Client: The target is the membrane-anchored ubiquitin-fold protein from Arabidopsis, or possibly one domain of it.

Target sequence: MPEEDLVELKFRLYDGSDVGPFQYSPTATVSMLKERIVSEWPKDKKIVPKSASDIKLINAGKILENGKTVAQCKAPFDDLPKSVITMHVVVQPSPTKARPEKKIEKEEAPQRSFCSCTIM

Starting minibinder: SPPAWAIPYIVDLAMWYAEERRKGSDDGYPPFLNMAREYPLELNYAVMRIKYYLERNPNDRKIRDTYAVLLMMRRIVRALQ

Predicted starting complex, target first:
């Protein structure tokens, strides 16, 4: 594995500070990146993730999937070769296992067939 | 224009949120709103940056969708001030 093919990554946090830069093999996985980010996370931040599952990485507007490699997540239009690639970190603590966004409440059509009630 | 760190961050959040909206999801909205409220000047620069790209890529639906959510967020933030 040639060391000259390493990719230099910097992870930008929500307050403008960075974790890194670090060098990674193009075959390193997103999971490995997230573990390193959490391990190196400054403990004096307002929000501190407990584990890698509490963060998402964004590059070029895309959420990076844990099983993908660095090579698979690089944008085709990256900067000059050998540039430091900045990825953005979003802290999102694990939600419940169900889909808890807003409930998709189907209107109970049989209950109110004529539309909204009168204003009163 | 100043090299503000928040501009590319806001652009990435806008691109993510635009993709989620197309799928019928609101994922990504809270961090987008939080950054936009914290950095309203940089939000405006993000709008201008994406407008520049849209003018040069008028048929790119991802750029257009990103522009639309940035404009929407700028309106929301202005209304909150």
């Amino acid at each position: 594995m040639p060391e000259e093919d390493l990719v230099e990554l910097k992870f930008r946090l929500y307050d403008g500070s960075d974790v890194g830069p670090f060098q990674y093999s193009p075959t390193a996985t997103v999971s490995m990146l997230k573990e390193r980010i959490v391990s190196e996370w400054p403990k004096d931040k307002k929000i501190v993730p407990k584990s890698a599952s509490d963060i998402k990485l964004i590059n070029a507007g895309k959420i990076l999937e844990n099983g993908k490699t660095v090579a698979q997540c690089k944008a085709p239009f990256d900067d000059l070769p050998k540039s430091v690639i900045t990825m953005h970190v979003v802290v999102q603590p694990s939600p419940t296992k169900a889909r808890p966004e807003k409930k998709i409440e189907k209107e109970e059509a049989p209950q109110r067939s004529f539309c909204s009630c009168t204003i009163m | 224009s100043p090299p503000a760190w928040a501009i590319p961050y806001i652009v990435d959040l806008a691109m993510w949120y635009a993709e989620e909206r197309r799928k019928g999801s609101d994922d990504g909205y809270p961090p987008f709103l939080n950054m936009a409220r914290e950095y309203p000047l940089e939000l405006n620069y993000a709008v201008m940056r994406i407008k520049y790209y849209l003018e040069r890529n008028p048929n790119d639906r991802k750029i257009r969708d990103t522009y639309a959510v940035l404009l929407m967020m700028r309106r929301i933030v202005r209304a909150l001030q």

Consultant: Every structure and binding outcome here is a computational prediction, not a measurement.

Client: Up, down or flat: predicted binding after Y9→F in the binder?

Consultant: Up, by a lot. Y9, in helix 1, lies against the target's R12, L13, Y14 and H88 and hydrogen-bonds to the backbone of V89. Phenylalanine lacks the hydroxyl and loses that bond, but keeps all four neighbours. The binder shifts, and its Y39 gains a hydrogen bond to the target's Y14 backbone. Perhaps a plain aromatic ring lets it settle more favorably. This becomes the best design so far.

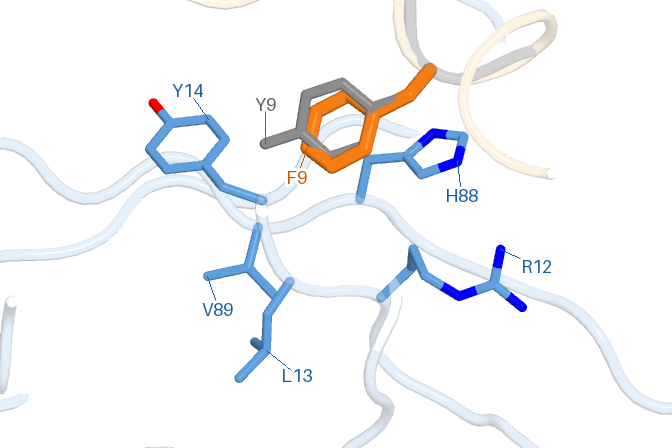
Y9→F beside target R12, L13, Y14, H88 and V89, with the old side chain gray, the new one orange and target residues blue. The close-ups each come from a single predicted structure, whose polar contacts are dashed; only those that persist from model to model count as bonds in the text.

Client: Is F9→Y with L13→V harmful or helpful?

Consultant: Very harmful, the predictions suggest. The binder's L13, also in helix 1, only grazes target I58 and V90. With a shorter valine there and the hydroxyl back at position 9, no reliable binding arrangement emerges. Undoing the earlier gain may be enough to explain the drop, so valine's share is unknown.

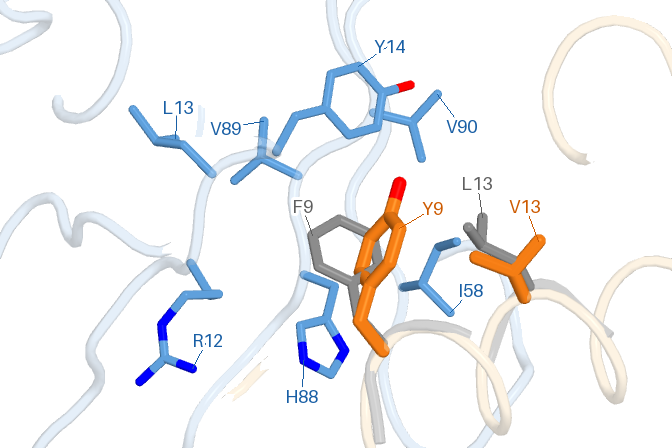
F9→Y and L13→V overlaid on the earlier pose, near target R12, Y14, I58, H88 and V90.

Client: True or false: F9→L with E42→Y makes the binder weaker.

Consultant: True, it is predicted to be much weaker, and the complex cannot be modelled with confidence. Leucine keeps position 9 hydrophobic but gives up the flat ring that rests on target Y14 and H88. E42, in helix 3, has no lasting target contact to lose, though a bulky tyrosine could disturb the binder itself. Either substitution could be responsible.

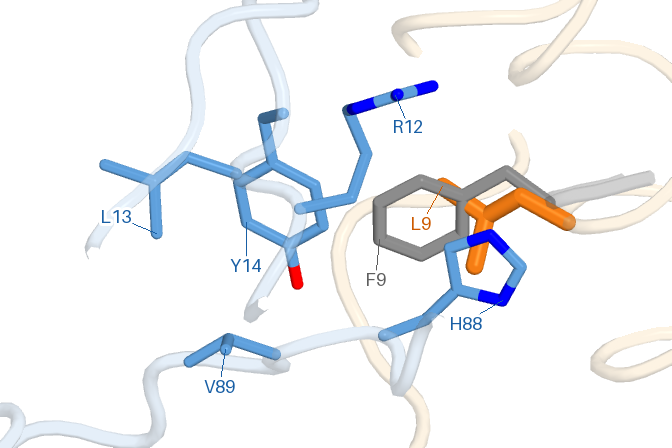
F9→L overlaid on the earlier pose, near target R12, L13, Y14 and H88.

Client: Does S1→P with F9→Y leave binding unchanged?

Consultant: No, predicted binding falls sharply. The binder's first residue makes no consistent contact as serine or proline. Y9 recovers its hydrogen bond to the target's V89 backbone, but the binder moves and its Y39 lets go of target Y14. That mirrors the first design, pointing to the tyrosine and suggesting that a hydrogen bond can cost more than it returns.

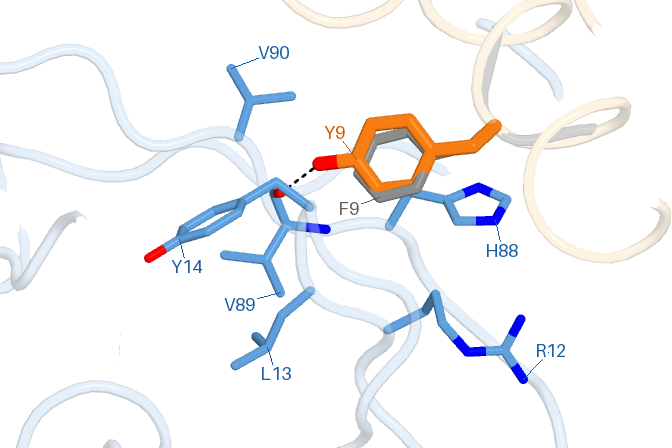
F9→Y among target R12, L13, Y14, H88 and V89.

Client: Does W5→Y with Y39→E compromise binding relative to the best design so far?

Consultant: Yes, severely in the prediction, which finds no dependable placement. W5 in helix 1 covers target R12, Y14, D15 and G16, and tyrosine offers less surface. Y39, in a loop, bonds to the target's Y14 backbone, which a shorter, charged glutamate may not manage. Two contacts change at once, so I can't divide the blame.

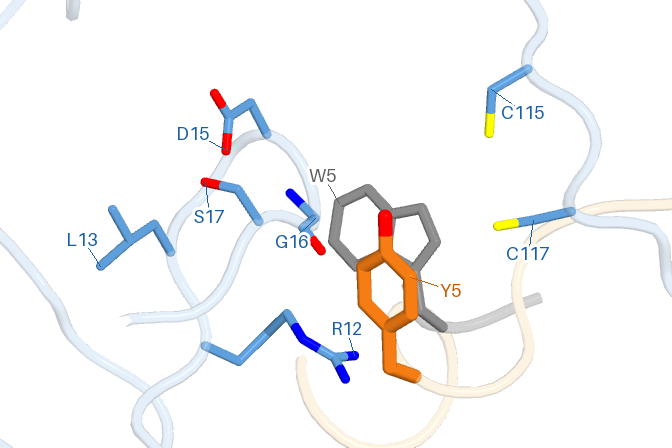
W5→Y overlaid on the earlier pose, near target R12, L13, D15 and G16.

Client: Which way does predicted binding go with P30→D and R37→K: up, down or flat?

Consultant: Up. Both positions are in helix 2, and neither holds a steady target contact before or after. The binder repositions, but the contacts don't explain the gain or say which substitution matters. Both are carried forward in the best design so far.

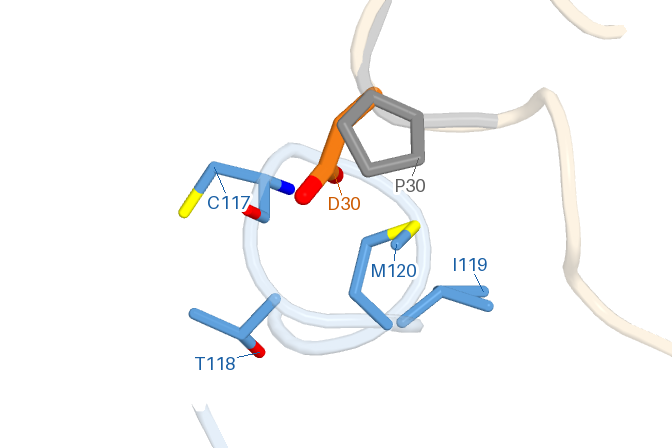
P30→D with target C117, T118, I119 and M120.

Client: Is D12→E helpful or harmful?

Consultant: Apparently harmful, with a large predicted loss. D12 in helix 1 nestles against target I58, A60 and G61, hydrogen-bonding to the G61 backbone and to H88. Glutamate keeps the charge and the packing, but both bonds disappear as the pose changes. Its extra carbon probably puts the carboxylate out of register, so length matters here.

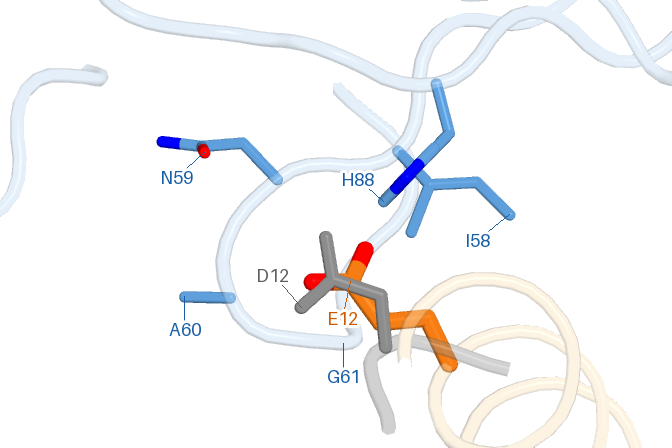
D12→E beside target I58, N59, A60, G61 and H88.

Client: True or false: K62→E in the binder weakens binding.

Consultant: False; predicted binding barely moves. The binder's K62, in helix 4, sits near the target's own K62. Glutamate removes that pairing of like charges but finds no steady partner, and the shifted binder loses the bond from its Y39 to target Y14. The effects may cancel. The substitution is not kept.

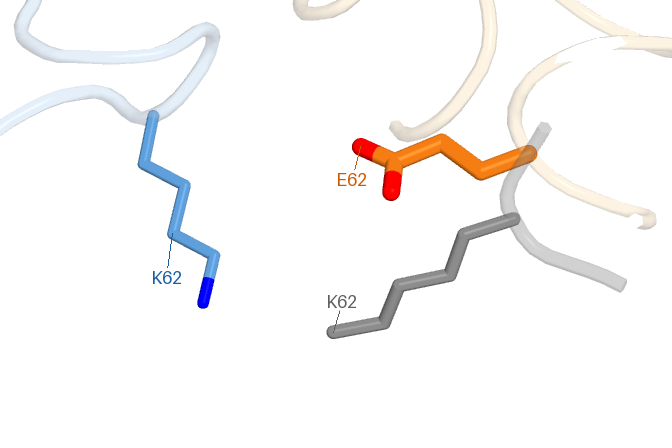
The binder's K62→E with the target's K62.

Client: Does binding stay the same after F9→H with M15→V?

Consultant: No, it is predicted to drop steeply, with no trustworthy pose. Histidine puts a smaller, polar ring where F9 meets target R12, L13, Y14 and H88. Valine shortens M15, which rests on target G61, and is less comfortable in a helix. Both are plausible costs, and this design cannot separate them.

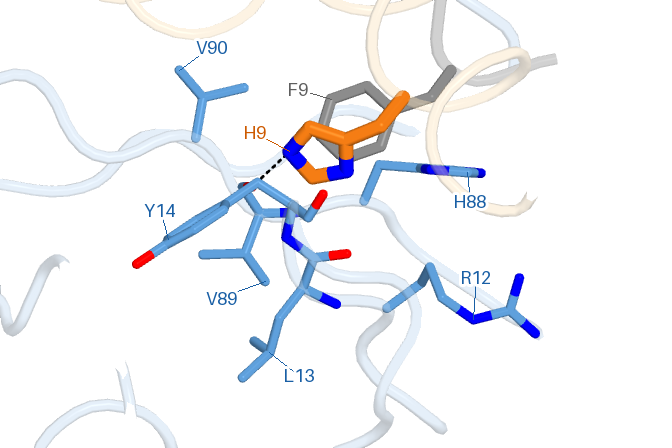
F9→H near target R12, L13, Y14 and H88.

Client: Does D12→H with D30→M set binding back?

Consultant: Yes, the predicted setback is large, and the binder's placement becomes uncertain. Histidine replaces the small carboxylate that bonds to target G61 and H88 with a bulkier ring. D30 has no regular target contact. Since even glutamate does badly at position 12, I suspect the histidine, though the methionine may contribute.

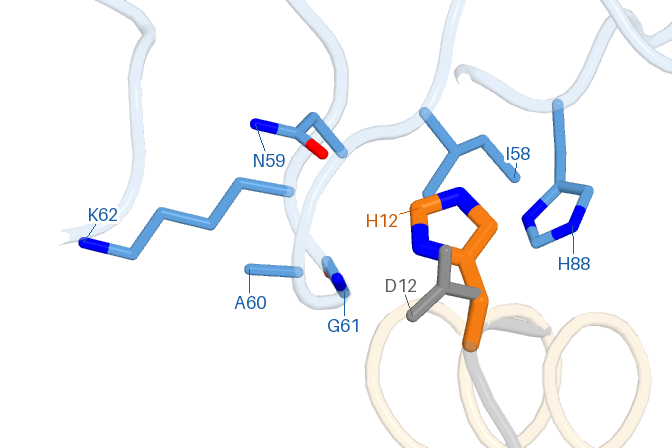
D12→H overlaid on the earlier pose, near target I58, A60, G61 and H88.

Client: Up, down or flat after F9→M?

Consultant: Far down, by prediction. Methionine still reaches target R12, Y14 and H88 but no longer L13, and the binder's Y39 loses its bond to Y14 as the pose shifts. With only one substitution, the inference is cleaner: a flexible hydrophobic chain seems a poor stand-in for phenylalanine's rigid, flat ring.

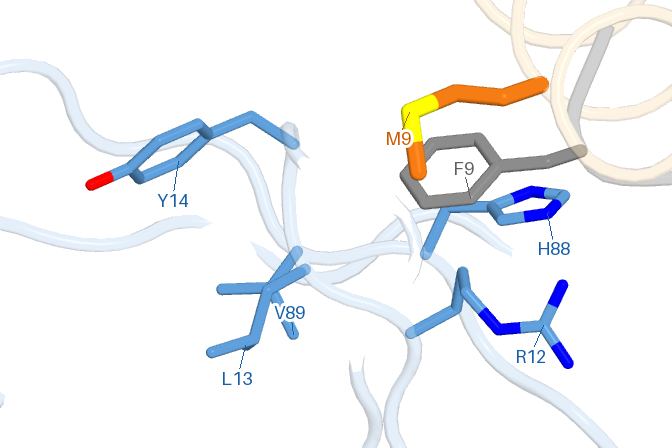
F9→M among target R12, L13, Y14, H88 and V89.

Client: Does M35→F with K62→E harm or help?

Consultant: It helps, according to the prediction. M35 in helix 2 only brushes target Y14, whereas F35 packs against it. The binder's E62 now forms a salt bridge with target K62. In the adjusted pose, the backbone of binder P31 gains a hydrogen bond to Y14, while W5 loses touch with that tyrosine. K62→E alone makes little difference, so F35 probably matters, by itself or together with the glutamate. Both join the best design so far.

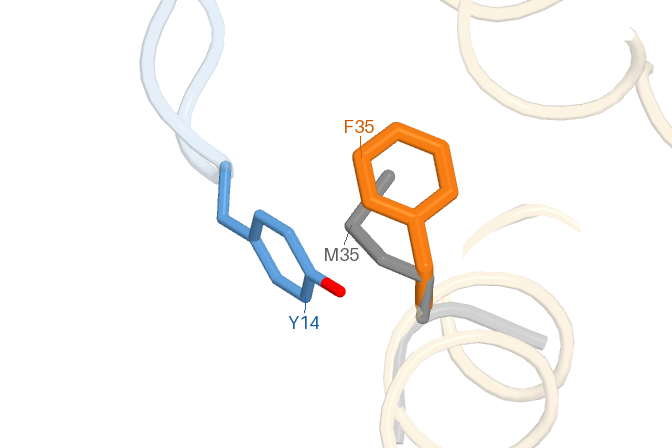
M35→F beside target Y14.

Client: True or false: N34→D with R61→E gives a weaker binder.

Consultant: False; expected binding is about the same. Position 34 in helix 2 and position 61 in helix 4 make no stable target contact in either form. The pose shifts, but the added negative charge finds no partner. Neither substitution is kept.

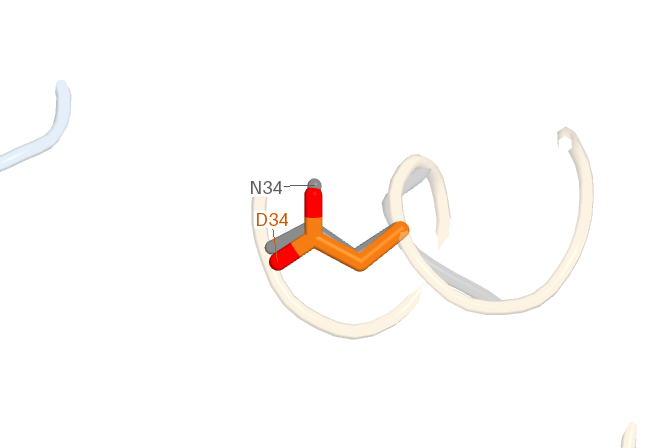
N34→D, with no target residue close enough to be drawn.

Client: Does P31→F leave binding as it is?

Consultant: No, predicted binding goes down. P31 in helix 2 touches target V90 and bonds to Y14 through its backbone. Phenylalanine packs against both, but that bond goes. So do binder Y39's bond to Y14 and F9's contact with target L13. The larger ring seems to nudge the binder out of a better fit, so proline stays.

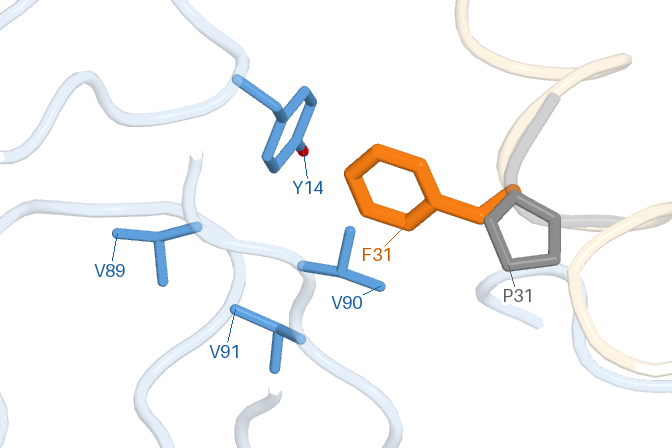
P31→F near target Y14, V89, V90 and V91.

Client: Does F9→Y with L13→F compromise binding?

Consultant: Yes, heavily, as modelled. The binder's L13 lightly touches target Y14, I58 and V90, while F13 presses on V90. Y9 again bonds to the V89 backbone, but the binder shifts, and its P31 and Y39 both lose their bonds to target Y14. This resembles the other Y9 designs, so I can't judge F13 separately.

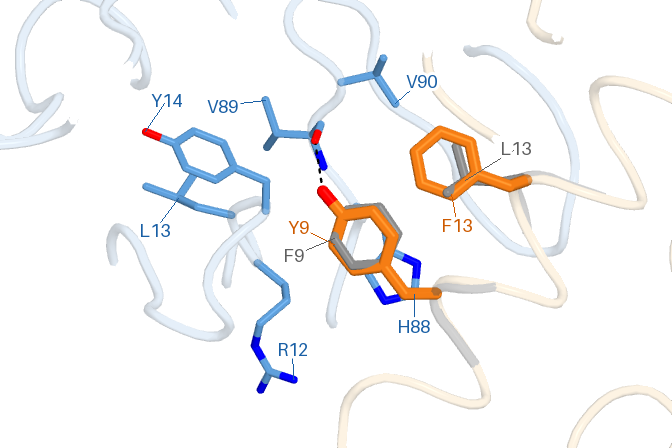
F9→Y and L13→F near target R12, Y14, H88, V89 and V90.

Client: Is predicted binding up, down or flat with D27→E?

Consultant: Flat. D27, in a binder loop, has no persistent target contact, while the longer glutamate forms a salt bridge with target K56 in a shifted pose. Such pairs often gain little when they must compete with water, which may apply here. D27 stays.

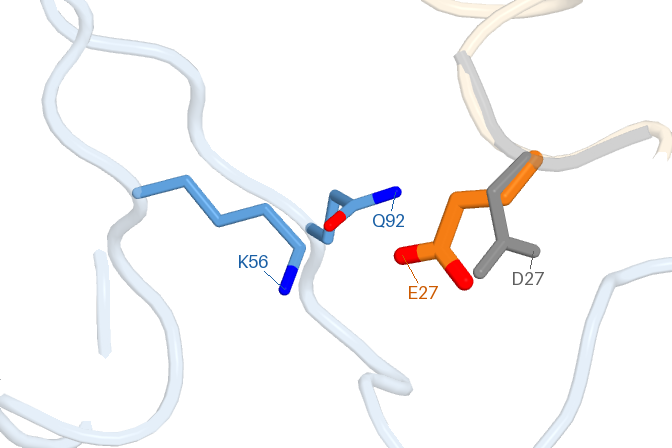
D27→E near target K56 and Q92.

Client: Is N34→D by itself harmful or helpful?

Consultant: Neither, it appears from the prediction. N34 has no steady target contact, and the similarly sized aspartate merely skims target Y14 as the binder shifts. That seems too little to matter, and it is not kept.

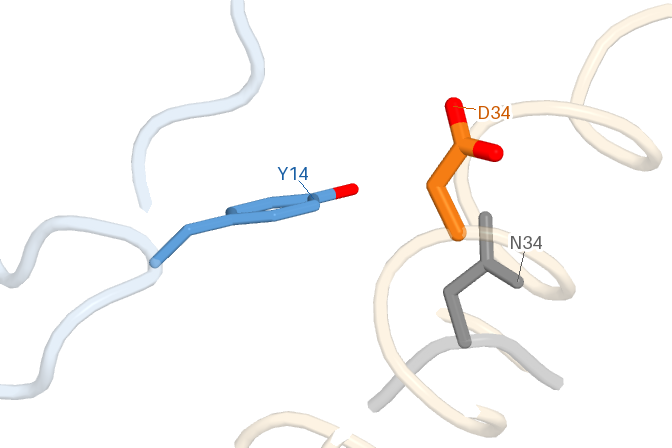
N34→D near target Y14.

Client: Which design is best overall?

Consultant: The one carrying Y9→F, P30→D, M35→F, R37→K and K62→E. It is predicted to bind far better than the starting design, with a confidently modelled interface.

Final sequence: SPPAWAIPFIVDLAMWYAEERRKGSDDGYDPFLNFAKEYPLELNYAVMRIKYYLERNPNDREIRDTYAVLLMMRRIVRALQ

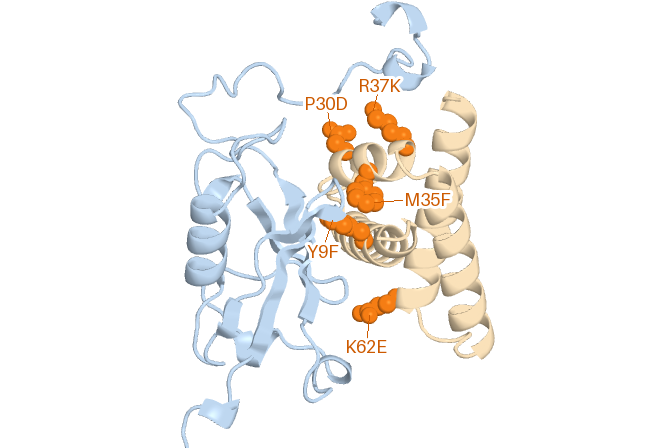
The final complex, with the target pale blue, the binder pale orange and side chains that differ from the start as orange spheres.

Client: What does this target want from a binder?

Consultant: The predictions favor a helix laid across the target's strands and neighbouring loops. The clearest preferences are phenylalanine at binder position 9, against target R12, L13, Y14 and H88, and a short aspartate at 12, bonding to G61 and H88. Large hydrophobic side chains flank them: W5 on target R12, D15 and G16, M15 on A60 and G61, and W16 on K56, I63 and V90. None of those three is changed on its own, so alternatives remain open.

The models also favor surrounding target Y14, with a compact proline at binder position 31, an aromatic ring at 35 and Y39 bonding to its backbone. Glutamate at 62 complements target K62, though it brings no predicted gain alone.

They argue against a hydroxyl or a flexible chain at position 9, a longer side chain at 12 and bulk at 31. Extra charges around the edge do little, and a new contact is a poor trade if it displaces the central ones.